Biochemist: The target is the bacterial 16S rRNA (guanine(966)-N(2))-methyltransferase RsmD.

Target sequence: MRIIAGKFKKAKLISVKSRNTRPTTDFLKEVIFSVLGDCEDKHTLDLYAGSGSLGLEALSRGAKTAVFVDMSENSIKAIKANLQKLNCAEICRIHKKKVAPYLKFESGNFDFIFVDPPYNKDLINPTVELIFNNHLLTENGKIIIERSKNETLKTEWSCYKIYDKDYGDSAVTLLANKIKE

Starting minibinder: QRSLEEILEEIEEFFEEFDELKENVAEERENGEYEEYAEMSDEEFDQLMDEAFRDLAEIFLAKLRERQ

Computed backbone of the complex, before any changes:
Amino acid sequence: MRIIAGKFKKAKLISVKSRNTRPTTDFLKEVIFSVLGDCEDKHTLDLYAGSGSLGLEALSRGAKTAVFVDMSENSIKAIKANLQKLNCAEICRIHKKKVAPYLKFESGNFDFIFVDPPYNKDLINPTVELIFNNHLLTENGKIIIERSKNETLKTEWSCYKIYDKDYGDSAVTLLANKIKE
Amino acid sequence: QRSLEEILEEIEEFFEEFDELKENVAEERENGEYEEYAEMSDEEFDQLMDEAFRDLAEIFLAKLRERQ
Repeated sequence: MRIIAGKFKKAKLISVKSRNTRPTTDFLKEVIFSVLGDCEDKHTLDLYAGSGSLGLEALSRGAKTAVFVDMSENSIKAIKANLQKLNCAEICRIHKKKVAPYLKFESGNFDFIFVDPPYNKDLINPTVELIFNNHLLTENGKIIIERSKNETLKTEWSCYKIYDKDYGDSAVTLLANKIKE
Repeated sequence: QRSLEEILEEIEEFFEEFDELKENVAEERENGEYEEYAEMSDEEFDQLMDEAFRDLAEIFLAKLRERQ
């Protein structure tokens, strides 16, 4: 797995091998960041971070900070190794926590929140609900969801979808902050 | 305001970046990093990459218009 663009372009990331995780392909990363556009000066949150691939891609493309949340010790080790390799630890924070408890007590605001949990574990809808209910997005913030195409979002969020497309067995969904009425 | 030369350079960069992406995905397929890709025929993989190109090109063109 490699960084696709930006100041860390072509850097090979230390990956996490687990039956419960699926690494994002370079294709899905390019889709996500093509739709997001400019990452300059953005504050980012990488939930279910794995190796930190999405948060690190955002940093490479100009993001100001990245916070990584994962419960797996192997994920945390990989994230730390990748931050050291890229010399970017000073603008990052790492939390070894389950995502739901983390979100309940987080009070910051993020421009991009990545949600890439293990497929088909019913983690997406509770995670997105906590993000909205705890007001964790900036005014123009976006939630970026990588999911199985067979996982459905709550229908009440359909009006916040700014992108929703299937890619093989995967899907990419972007939700705008619900401030936009 | 953009010159024609600046627009053409961005288009060339888009094609170069897509070619690199395609090579990376092909390498992941060859290495068996994803079972789904490893089991695809060459025709199925080419169709996937053609669909990816179309989707990314549409996003690129929309962004190009917005930048003015």

Structural biologist: All structures and effects on binding here are computed estimates, untested by experiment.

Biochemist: What does N31E/L48F do to the starting binder?

Structural biologist: It is favored by the calculation and becomes the best design so far. Neither original residue has a steady target contact. Now E31, in the binder's first helix, grazes target K12, while F48, in the second, rests against target F27. An acid near a lysine and a pair of aromatic rings are both plausible gains, but neither substitution can be credited alone.

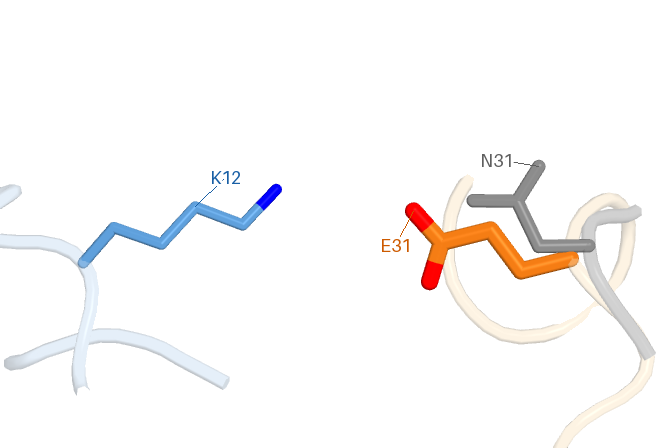
N31E is shown near target K12, with the old side chain gray, the new one orange and target residues blue. Only one of the repeated predictions is pictured each time, with dashes for its possible hydrogen bonds; the description keeps to bonds found in a majority of the models.

Biochemist: How does L56I fare, in the second helix?

Structural biologist: It is inferior by the score, so leucine stays. L56 lies against target F27, E30 and V31, whereas the variant cannot be placed reliably on the target. Isoleucine is similarly greasy but branches closer to the backbone, suggesting that shape matters here.

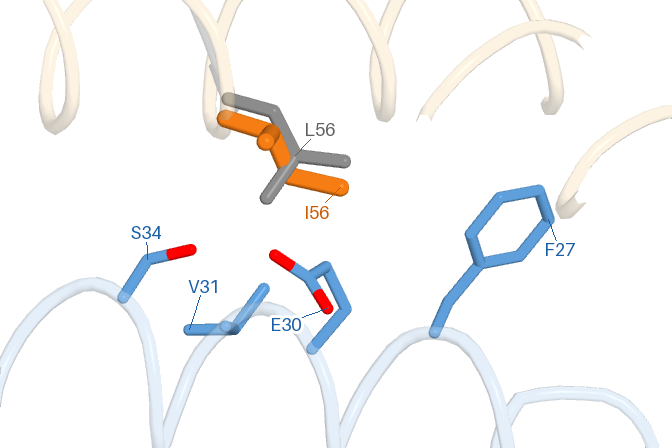
L56I is shown with target F27, E30, V31 and S34.

Biochemist: What about E17D/E28R, both in the first helix?

Structural biologist: The score is about level, and the pair is not kept. Binder E28 hydrogen-bonds to the backbone of target D26 but brings two negative charges together; R28 forms a salt bridge instead. Binder D17, like E17, remains near the acidic target E30. The new bridge brings no net gain in this combination.

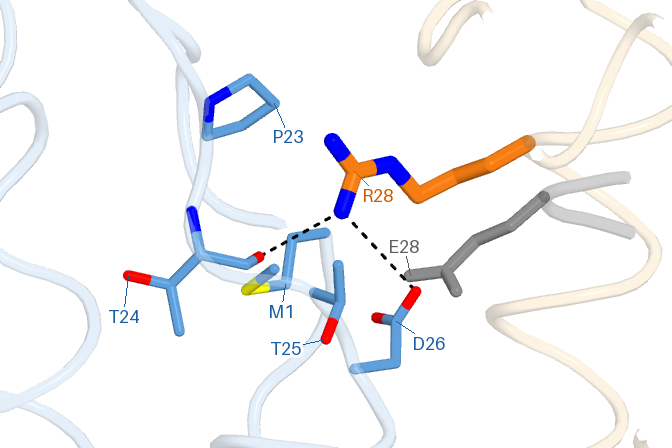
E28R is shown with target M1 and P23 through D26.

Biochemist: And E28W?

Structural biologist: The calculation strongly disfavors it, and it is dropped. Glutamate's contacts with target D26 give way to a complex with no dependable arrangement. A large, rigid ring may be hard to accommodate beside that aspartate.

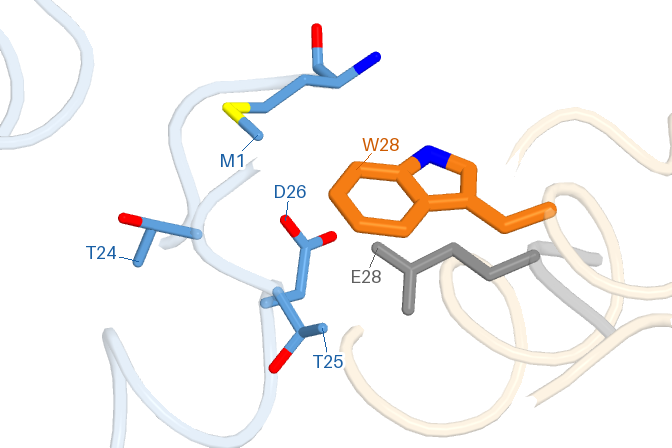
E28W is shown with target M1, T24, T25 and D26.

Biochemist: What happens with N24I, in the same helix?

Structural biologist: It is far superior by the score and becomes the best design so far. Binder N24 hydrogen-bonds to target R2 and D26. Isoleucine gives up those bonds and nestles against target R2 and I4, while binder E17 gains a salt bridge to target R61. I infer that nonpolar contact with I4 and the arginine's carbon chain is worth more here than the hydrogen bonds.

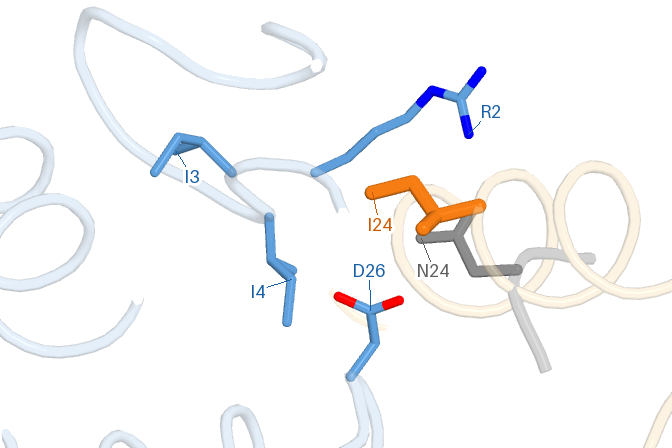
N24I is shown with target R2, I3, I4 and D26.

Biochemist: Does E44Q, in the second helix, change anything?

Structural biologist: The calculation is essentially indifferent, so E44 remains. Neither side chain holds a contact with the target. Binder E28 picks up a hydrogen bond to the backbone of target M1, without apparent benefit.

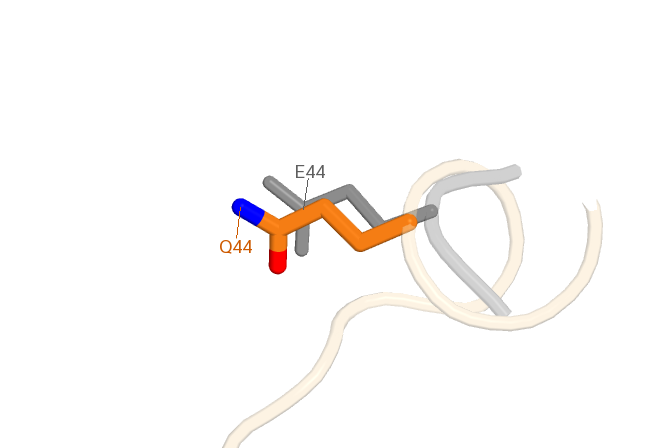
E44Q is shown with no target residue close enough to draw.

Biochemist: And E39A, in the loop between the helices?

Structural biologist: It roughly ties by the score and is not adopted. Neither glutamate nor alanine engages the target steadily, which probably explains why trimming the side chain matters so little.

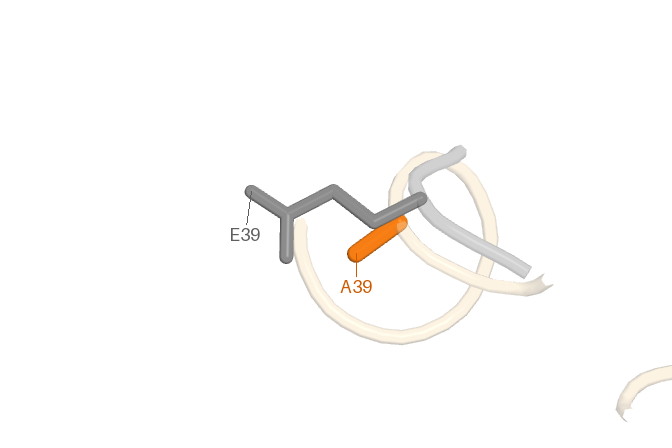
E39A is shown without target residues, as none lies nearby.

Biochemist: What comes of K63I, late in the second helix?

Structural biologist: It is disfavored by the calculation, and lysine is retained. K63 leans on target V35 and hydrogen-bonds to its backbone, whereas I63 only brushes target S34. The salt bridge from binder E20 to target K10 also disappears. Lysine's reach and hydrogen-bond donor seem useful here, and isoleucine offers neither.

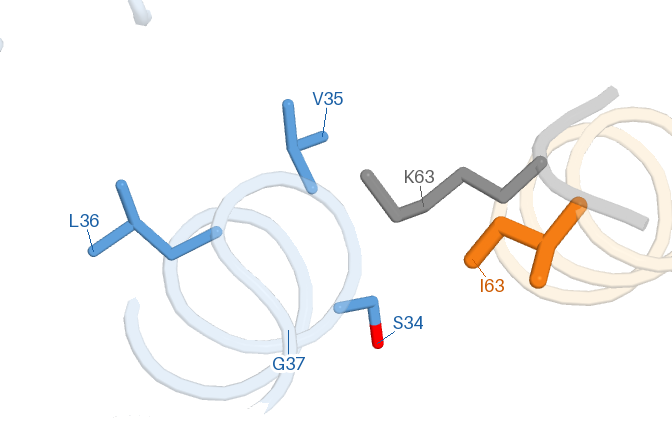
K63I is shown with target S34, V35, L36 and G37.

Biochemist: Suppose the loop substitution Y34K is combined with L56I?

Structural biologist: That variant is inferior by the score and is set aside. Binder residue 34 makes only glancing contacts around target M1 and D26, as either tyrosine or lysine. I56 keeps target F27 and E30 but loses V31. That fits the earlier L56I result, although Y34K may contribute too.

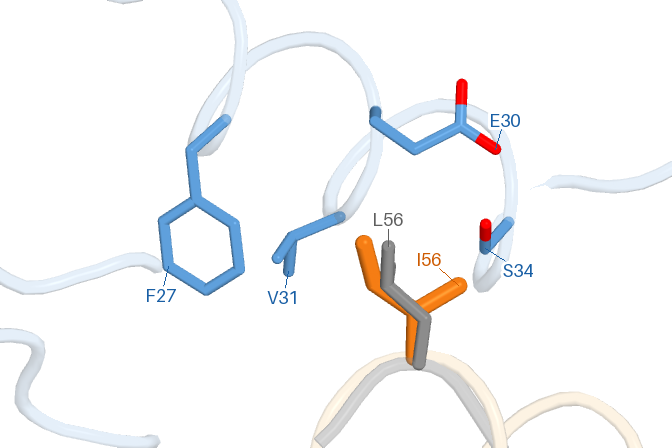
L56I is shown against target F27, E30, V31 and S34.

Biochemist: How about L21R/E27M, in the first helix?

Structural biologist: The calculation disfavors it heavily, and both original residues stay. Binder L21 sits against target I4, D26 and E30, and binder E27 forms a salt bridge with target R2. The variant has no trustworthy placement. Losing the leucine's fit, the charge pair or both could be responsible.

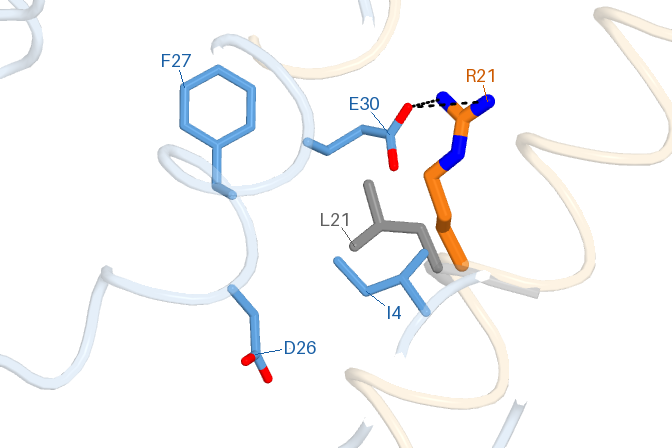
L21R is shown with target I4, D26, F27 and E30.

Biochemist: What does I59F do in the second helix?

Structural biologist: It is far inferior by the score, so isoleucine stays. I59 fits among target V31, S34, V35 and Y163, while phenylalanine keeps only V35 and Y163. The site appears to suit a compact aliphatic group better than a broad ring.

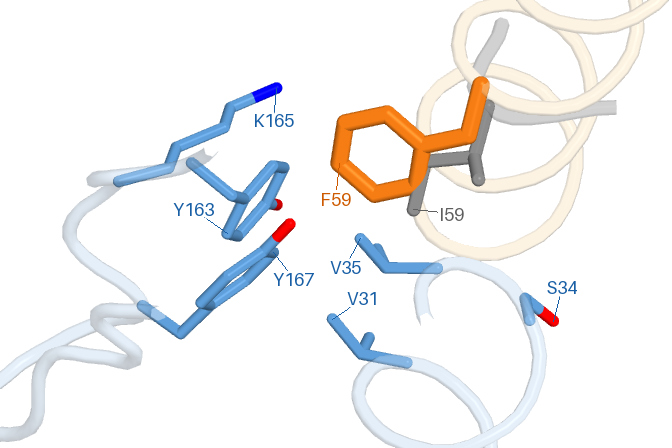
I59F is shown with target V31, S34, V35, Y163, K165 and Y167.

Biochemist: And R2E, at the binder's own N-terminus?

Structural biologist: The score hardly moves, and the substitution is not carried forward. Neither residue has a lasting target contact. The bridge between binder E20 and target K10 is lost here too, so that loss alone need not be costly.

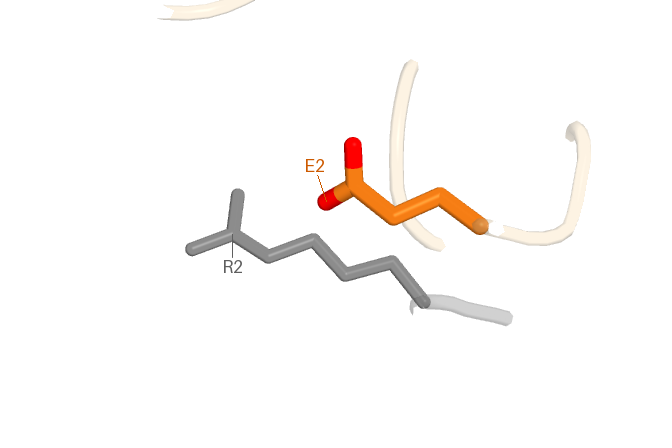
Binder R2E is shown with no target residue in drawing range.

Biochemist: Where does E31Q/I59Y come out?

Structural biologist: It is strongly disfavored by the calculation and is discarded. In the best design so far, binder E31 forms salt bridges with target R2 and K12; neutral glutamine holds neither. Y59 loses target V31, as F59 does, and binder L56 loses target F27. An aromatic residue at 59 is again suspect, but the cost cannot be divided between the substitutions.

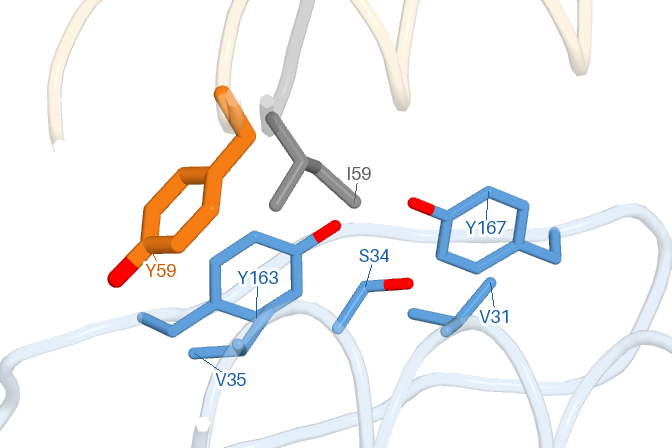
I59Y is shown with target V31, S34, V35, Y163 and Y167.

Biochemist: What about L21E/K63N?

Structural biologist: By the score it is much inferior, and it is left behind. The binder's position becomes uncertain, so no new contacts can be trusted. Glutamate would put a negative charge where L21 meets target I4, D26 and E30, and asparagine may be too short to reach the target V35 backbone as K63 does. Either could hurt.

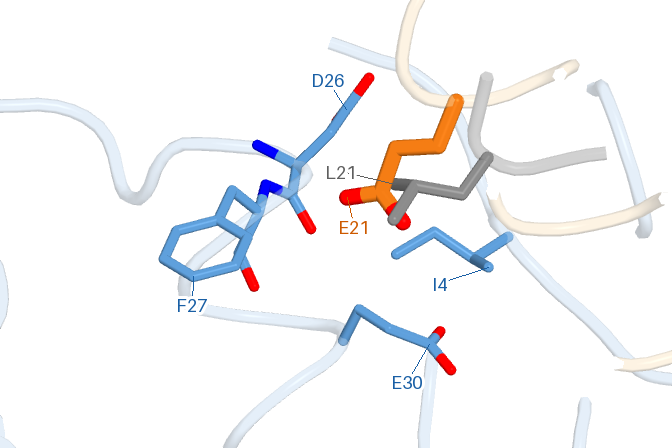
L21E is shown with target I4, D26, F27 and E30.

Biochemist: And E28S?

Structural biologist: The calculation favors it, making it the best design so far. Serine replaces the like-charge pairing with target D26 by a hydrogen bond. In the binder's loop, E33 gains contact with target M1, and Y34 and E36 with target T25, although binder E17 loses its bridge to target R61. Given the tie with E17D/E28R and the setback with E28W, small size may matter alongside removing the negative charge.

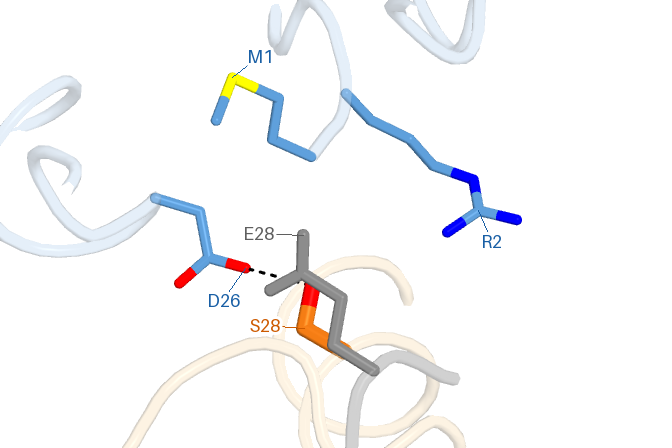
E28S is shown with target M1, R2 and D26.

Biochemist: Which design is best overall?

Structural biologist: The one carrying N24I/E28S/N31E/L48F. It is far superior to the start by the score, and its interface is predicted with confidence.

Final sequence: QRSLEEILEEIEEFFEEFDELKEIVAESREEGEYEEYAEMSDEEFDQFMDEAFRDLAEIFLAKLRERQ

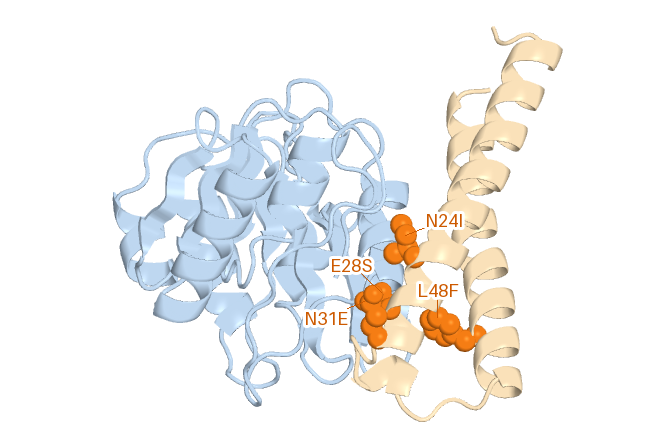
The final complex is shown with the target pale blue, the binder pale orange and the side chains that differ from the start as orange spheres.

Biochemist: So what does this target want from a binder?

Structural biologist: The predictions favor well-fitted nonpolar side chains flanked by complementary polar ones. On the binder's first helix, that means L21 and I24 against target I4, and a small hydrogen-bond donor at 28 beside target D26. Acidic binder residues 20, 23, 27 and 31 pair with target K9, K10, R2 and K12, though their individual worth is not established.

On the second helix, binder F48, A52 and L56 cover target F27, I59 fits against target V35 and Y163, and K63 reaches the V35 backbone. Binder D55 and E58 pair with target K165. Changes at binder positions 2, 39 and 44 make little difference.

The predictions argue against tryptophan at binder position 28, aromatic rings at 59, and isoleucine at 56 or 63. They also discourage a charge at 21, though that evidence comes only from paired substitutions.